# Mutating a minibinder against a VRR-NUC domain-containing protein

The target is a VRR-NUC domain-containing protein, possibly just one domain of it. The binding site covers a helix and the neighboring strands and loops, and the binder is a helical protein of 67 residues.

Target sequence: MTYKTASDLTKMMLEYLDNLGYEVWRNNNLAVKGRSFIGKKGLPDIIGYHKNYGQFIACEIKAIGDRLSVSQMGFLTHLGMCGGTSIVCQQVSDGSINLTIFTDNGQSKISIWHEYEGEFREA

Starting binder: SRARVEEELREVAREFGLDPEEAVGLARAFAAGENLYGFLRRFLRNITPEAFDALAELIEDYLDEPQ

Backbone model:
């Protein structure tokens, strides 16, 4: 497994979630350069919905050494409480990428990236 | 110091009618990283967005303080 930038992780997750049946895109603030705050605090890097059920999905991307802000955690937690799908994709080391998936029953699950298979599997 | 930020957390929690020790507990949960989702989920059920935003700023300060 190789080191990935935040951009690399985002691309990987867009492809992965698309393959799982989600319509997803980057939550892109680039067109609003120069503003101090646009929209809700803690909005995730990837948003979308499940193509069959319309369930909202949000995925935050964290490169090595980056961590969730309190506001990002609040958003993801609240979305999970509402029945949405909240995910954090974190590269934890040079050889390891984890998904933390928040559920509406107050639990989280960790899945580990398996490069050869191109998929996350529960740890 | 973290103790000073904890006292600020209590003061803000009281201003919003929240349990001061729950707010400090949330900050400690963020610092420890254990069972954070479960704790935060319970906390968010009874808090306005304005109150959470105020506490979030102080929790960031808490996390930035040396132990």
């Amino acid at each position: 497994m190789t080191y990935k930038t935040a951009s690399d992780l985002t691309k990987m997750m867009l492809e992965y979630l698309d393959n799982l049946g989600y319509e997803v895109w980057r939550n892109n603030n680039l067109a609003v350069k120069g503003r101090s705050f646009i929209g809700k605090k803690g909005l995730p890097d990837i948003i979308g919905y499940h193509k069959n059920y319309g369930q909202f999905i949000a995925c935050e991307i964290k490169a090595i050494g980056d961590r969730l802000s309190v506001s990002q955690m609040g958003f993801l937690t609240h979305l999970g409480m509402c029945g949405g799908t909240s995910i954090v994709c974190q590269q934890v080391s040079d050889g390891s990428i984890n998904l933390t998936i928040f559920t509406d029953n107050g639990q989280s699950k960790i899945s580990i990236w398996h490069e050869y298979e191109g998929e996350f599997r529960e740890a | 110091s973290r103790a000073r930020v904890e006292e600020e957390l209590r003061e803000v929690a009281r201003e919003f009618g929240l349990d001061p020790e729950e707010a400090v507990g949330l900050a400690r949960a963020f610092a420890a990283g254990e069972n954070l989702y479960g704790f935060l989920r319970r906390f968010l059920r009874n808090i306005t967005p304005e109150a959470f935003d105020a506490l979030a700023e102080l929790i960031e300060d808490y996390l930035d303080e040396p132990q």

The target's helix presents V70, M73, G74, T77, H78 and M81, with R67 and S69 just before it and the stretch from F102 to S108 alongside. The binder faces these with helices 3 and 4, plus F30 from helix 2. Every structure here is modeled, and every effect on binding is predicted from those models, not measured. Each mutant is compared with the parent sequence, meaning the best design up to that point.

## A56T

A56, in binder helix 4, rests against the target's V70. Threonine here is computed to be strongly unfavorable, and the mutant has no reliable binding pose. Its branched side chain may need more room than alanine's methyl group.

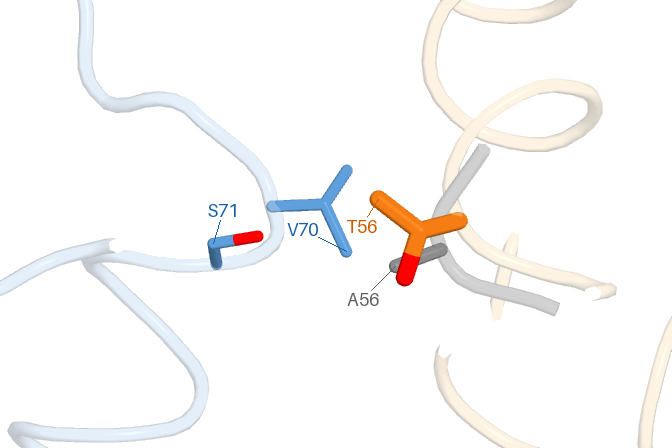
A56T beside target V70 and S71, with the old side chain in gray, the new one in orange and target residues in blue. Dashes in these pictures mark polar contacts in a single prediction; the description keeps to bonds found in a majority of the models.

## E60L

One turn along, binder E60 touches target S69 and V70 and hydrogen bonds to the V70 backbone. The leucine mutant underperforms badly in silico, and its placement on the target is uncertain. A hydrocarbon side chain cannot accept that hydrogen bond, which is the likely cost.

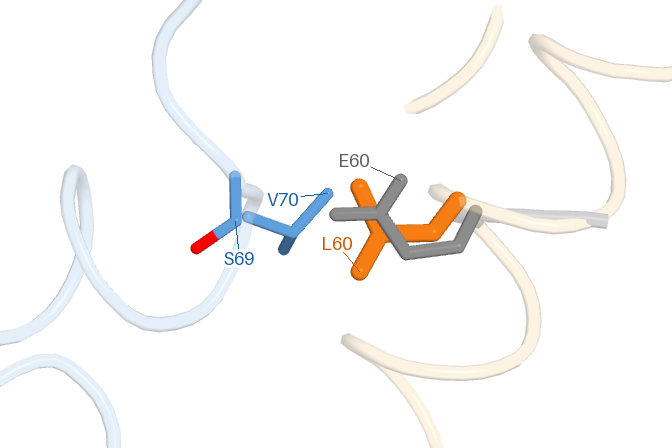
E60L overlaid on the parent's pose, with target S69 and V70.

## R45D

R45, in binder helix 3, only grazes the target's M81. Reversing its charge is computed to be about neutral. D45 grazes M81 too, and binder Y37 picks up a contact with target M73. This peripheral position seems indifferent to the sign of its charge, and the parent sequence stays.

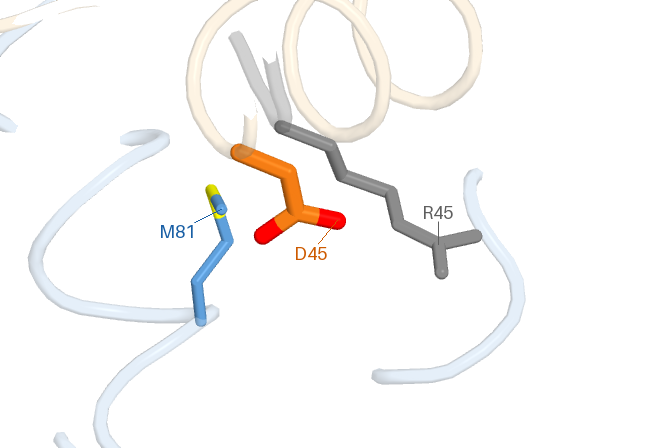
R45D next to target M81.

## I59W

Binder I59, in helix 4, is another neighbor of the target's V70. With tryptophan in its place, the mutant falls far short in silico and cannot be docked with confidence. The indole is probably too large for a space shared with several other side chains.

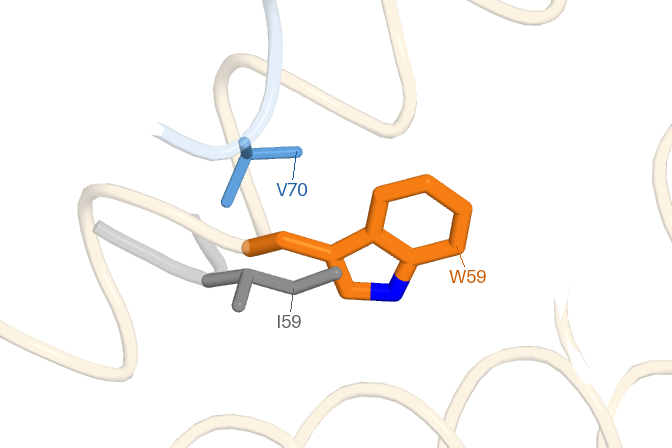
I59W next to target V70.

## F52N

The ring of F52, in binder helix 4, lies over target V70 and G74. Asparagine is computed to be highly unfavorable, leaving no dependable model of the complex. Glycine leaves a hollow on a helix surface that a ring can cover, and a small polar amide would probably leave it unfilled.

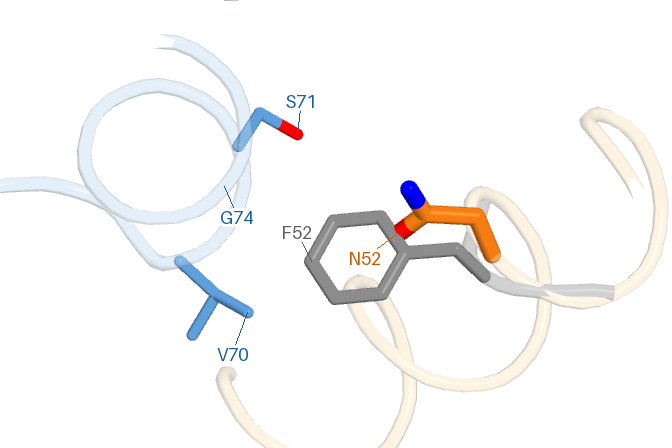
F52N laid onto the parent's pose, with target V70, S71 and G74.

## L63Y

Late in binder helix 4, L63 brushes the target's R67 and V70. The tyrosine mutant underperforms in silico. Y63 does settle against R67, as does binder F30, so the contacts offer no clear reason for the loss.

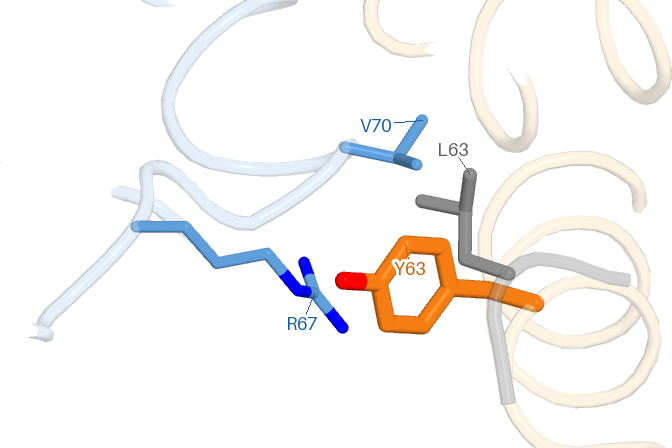
L63Y with target R67 and V70.

## A56L

This change replaces binder A56, against target V70, with a longer and purely hydrophobic side chain. It is computed to be very unfavorable, and no credible pose emerges. Since leucine fares like threonine, size looks a better explanation than polarity.

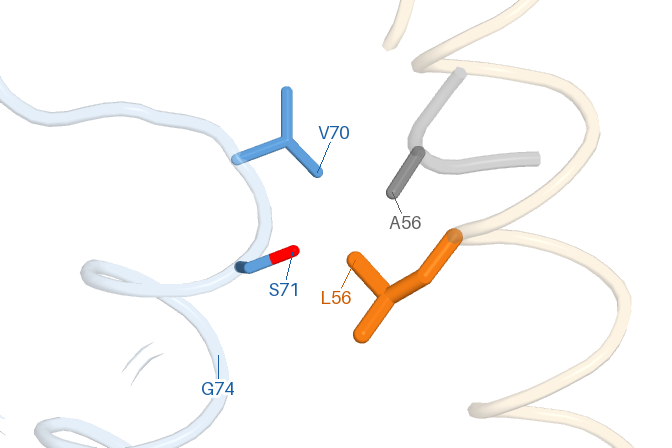
A56L with target V70, S71 and G74.

## E60V

Valine replaces the binder glutamate that touches target S69 and V70 and bonds to the V70 backbone. The mutant underperforms by a wide margin in silico, with its position unresolved. Like leucine, valine presumably leaves that backbone group without a partner.

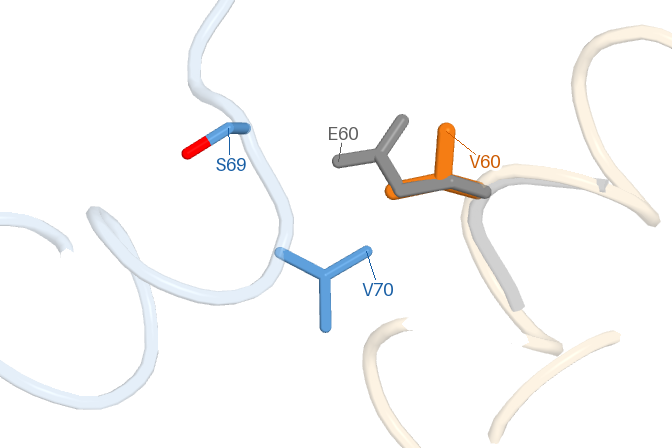
E60V superposed on the parent's pose, with target S69 and V70.

## L40F+L63I

L40, in binder helix 3, sits on target M73 and T77, while L63 lightly touches R67 and V70. Together the changes are computed to be unfavorable. F40 spreads across V70, M73, G74 and T77, I63 meets R67, and binder F52 reaches target S71, but the salt bridge from binder E57 to target K41 disappears. The larger ring may shift the helices against each other, although the two changes cannot be judged separately.

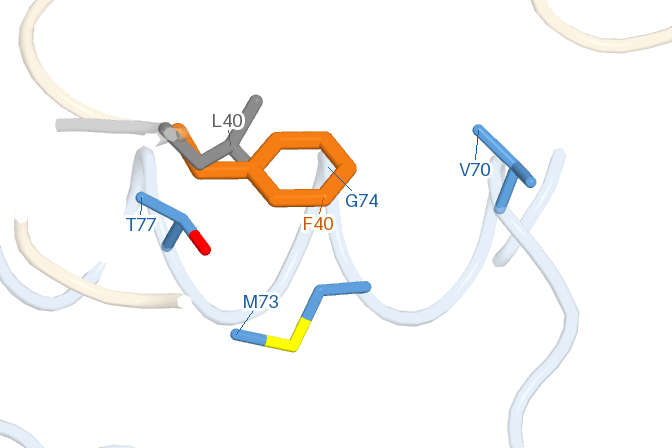
L40F with target V70, M73, G74 and T77.

## G38S+D64E

G38, in binder helix 3, just reaches the target's G106, and D64, in helix 4, just reaches R67. This mutant outperforms in silico and becomes the parent sequence. Neither new residue holds a steady target contact, though binder R41 gains a hydrogen bond to the target's T103 backbone. Serine and glutamate suit helices better than glycine and aspartate, so the benefit may lie in the binder's own fold. Neither change can be credited alone.

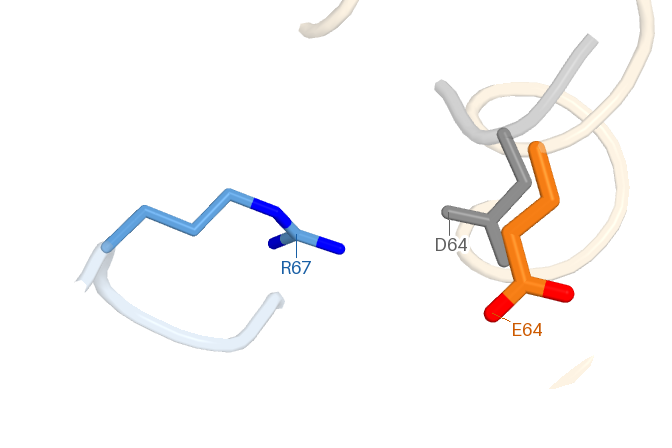
D64E near target R67.

## A56V

On the new parent sequence, binder A56 still lies against target V70. Valine is computed to be severely unfavorable and gives no trustworthy pose. Polar and nonpolar enlargements have had the same result, suggesting that the binder comes too close here to fit much beyond a methyl group.

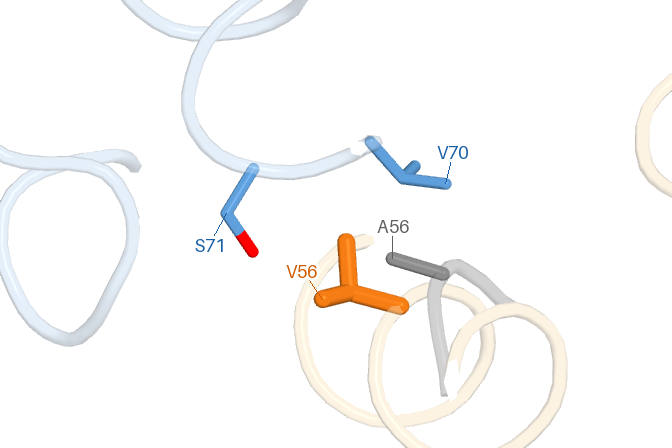
A56V with target V70 and S71.

## L44R

L44, in binder helix 3, nestles among the target's T77, H78 and M81. The arginine mutant underperforms heavily in silico, and the model cannot place it reliably. This patch has no acidic residue, so burying a positive charge in place of leucine is probably costly.

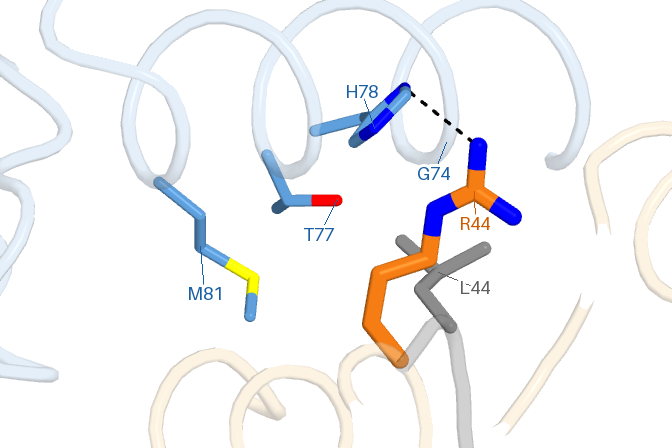
L44R with target G74, T77, H78 and M81.

## R45Y+E60D

Binder R45 skims target M81. In the current parent sequence, binder E60 forms a salt bridge with target R67 as well as touching V70 and bonding to its backbone. The pair of changes is computed to be strongly unfavorable, with no convincing pose. Aspartate keeps the charge but may be too short to reach both partners. The tyrosine could also be responsible.

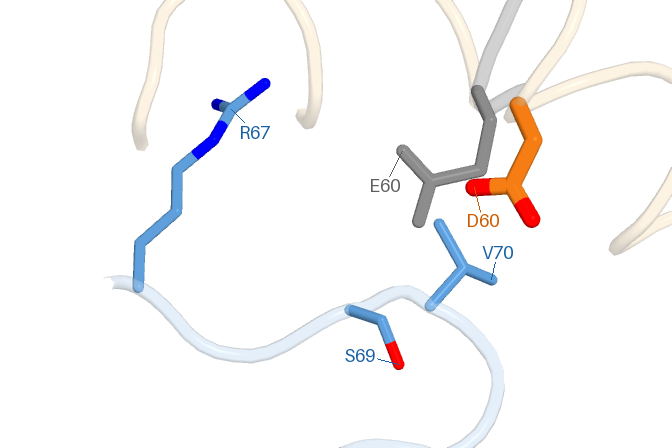
E60D with target R67, S69 and V70.

## L36Q

Early in binder helix 3, L36 leans on the target's M73. Glutamine underperforms in silico. Q36 keeps the contact, but a polar amide is likely a poorer match than leucine for methionine's nonpolar side chain.

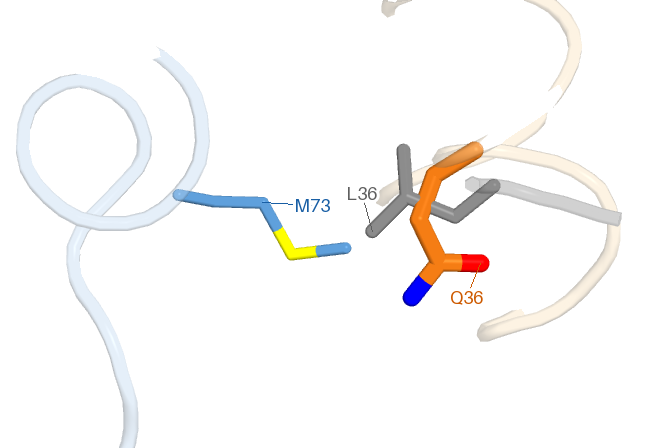
L36Q next to target M73.

## P49D

P49, near the start of binder helix 4, has no lasting contact with the target. Aspartate is computed to be favorable and joins the parent sequence. D49 does not engage the target either. Elsewhere, binder R41 gains target T77 but gives up its bond to T103, and binder L44 loses target H78. These shifts do not explain the gain, which might come from a negative charge stabilizing the amino end of the helix.

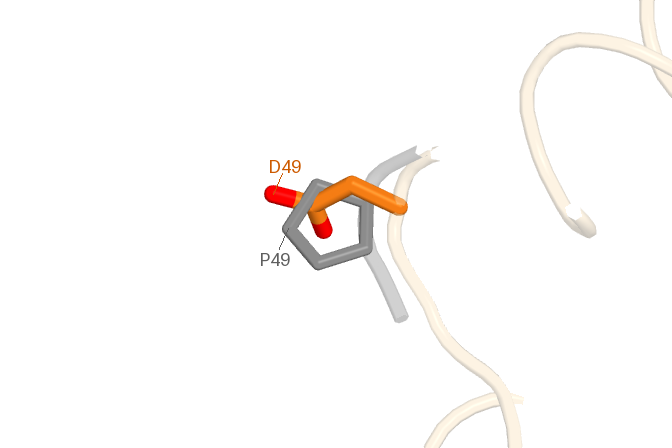
P49D, with no target residue close enough to be drawn.

## L36A+Y37N

Binder L36 touches target M73. Its neighbor Y37 contacts target M73, T77, F102, G106 and Q107 and hydrogen bonds to the T103 backbone. The double mutant drastically underperforms in silico. A36 has no stable contact, and N37 only bonds to T77 and touches F102. Binder L44 regains H78, while binder R41 loses T77. Shrinking both residues probably empties the space between the target's helix and strands, though each one's share is unknown.

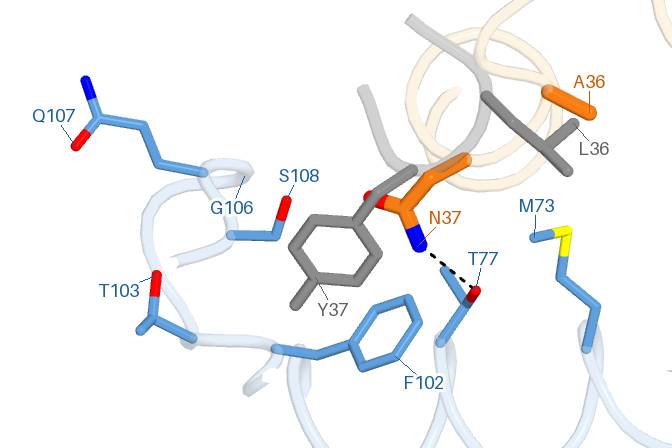
Y37N and L36A with target M73, T77, F102, T103 and G106 to S108.

## R41F

R41, in binder helix 3, lies on target T77 and M81 and hydrogen bonds to the D104 backbone. The phenylalanine mutant outperforms in silico and is carried forward. F41 lies against M81 and the D104, N105 and G106 turn. Binder Y37 adds packing against T103 and binder L44 recovers H78, although the salt bridge between binder E57 and target K41 is lost. A flat ring covering both methionine and turn appears to be worth more than the polar contacts given up.

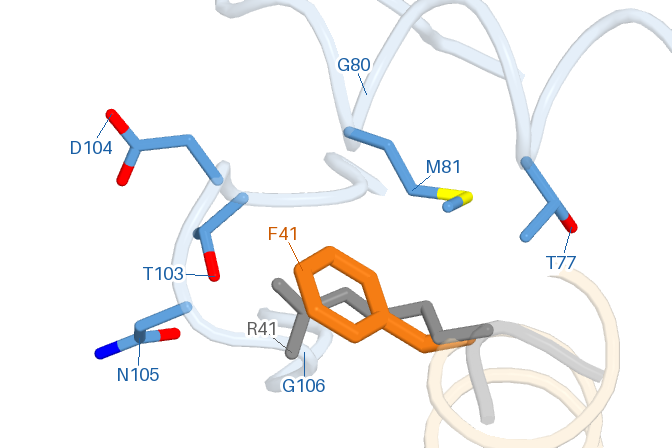
R41F with target T77, G80, M81 and T103 to G106.

## E60P

Binder E60 still pairs with target R67, touches V70 and bonds to its backbone. Proline is computed to be very unfavorable. P60 makes no persistent target contact. Besides removing the carboxylate, it may distort helix 4, since proline lacks the backbone NH that a helix uses.

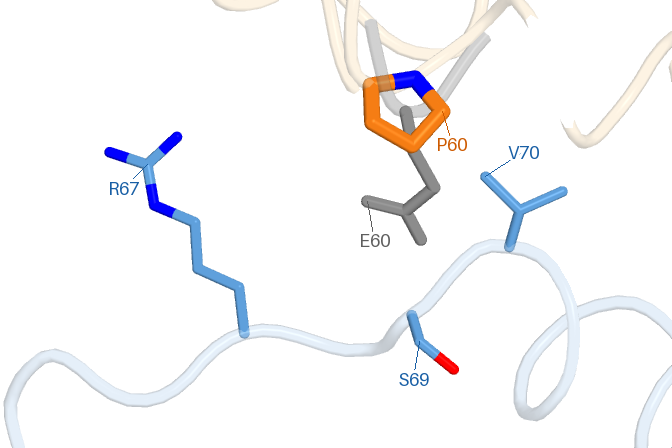
E60P with target R67, S69 and V70.

## E60Y

Tyrosine, a large residue with a hydroxyl group, replaces binder E60 opposite target R67 and the V70 backbone. In silico the mutant greatly underperforms, and its binding mode is undetermined. Taken together, the changes at this position suggest a need for both the charge and the reach of glutamate.

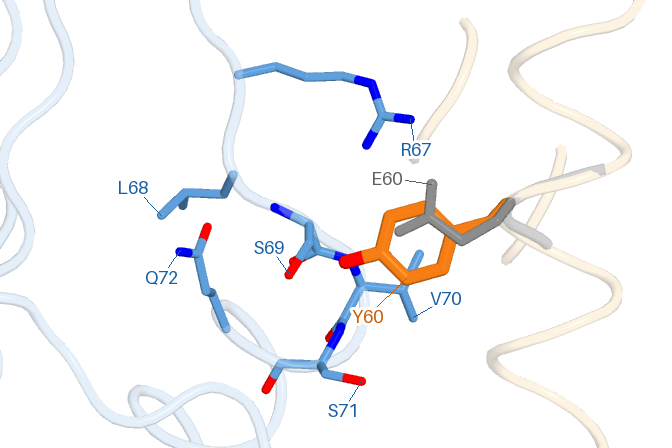
E60Y overlaid on the parent's pose, with target R67 through Q72.

## The resulting design

The best design is G38S+R41F+P49D+D64E. It far outperforms the starting binder in silico, and its interface is predicted with confidence. Of the four new residues, only F41 is in steady contact with the target.

Final binder: SRARVEEELREVAREFGLDPEEAVGLARAFAAGENLYSFLFRFLRNITDEAFDALAELIEDYLEEPQ

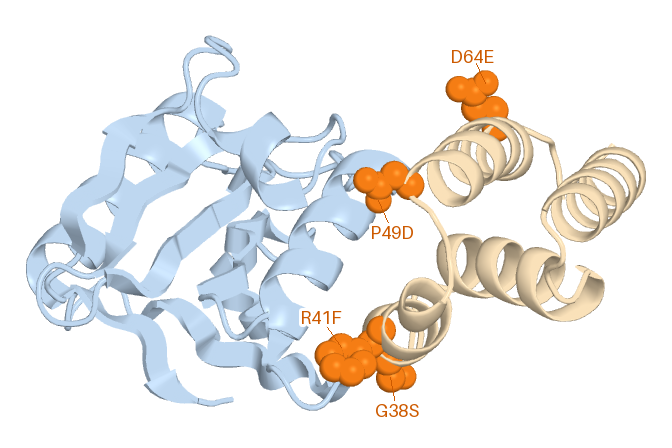
The final complex, with the target in pale blue, the binder in pale orange and the side chains that differ from the start as orange spheres.

## What the predictions favor against this target

The predictions favor a close hydrophobic fit along the target's helix. Around target V70, the binder supplies F30, F52, A56 and I59, with L63 beside target R67. Position 52 appears to need a large nonpolar side chain over G74, position 56 a very small one, and position 59 a moderate aliphatic one. Binder E60 is the main polar anchor, bonding to the V70 backbone and pairing with R67, and every mutant that replaces it is computed to be far worse.

Binder helix 3 covers target M73, T77, H78 and M81 with leucines at 36, 40 and 44. Its aromatic residues extend the interface: Y37 reaches the strands and bonds to the T103 backbone, and F41 spans M81 and the D104 to G106 turn. Away from the interface, helix-friendly changes may help without adding contacts of their own.

The predictions argue against extra bulk at binder positions 56, 59 and 63, polar or charged side chains at 36, 44 and 52, and shrinking 36 and 37 together. More contacts alone do not make a better modeled binder, as L63Y and L40F+L63I show.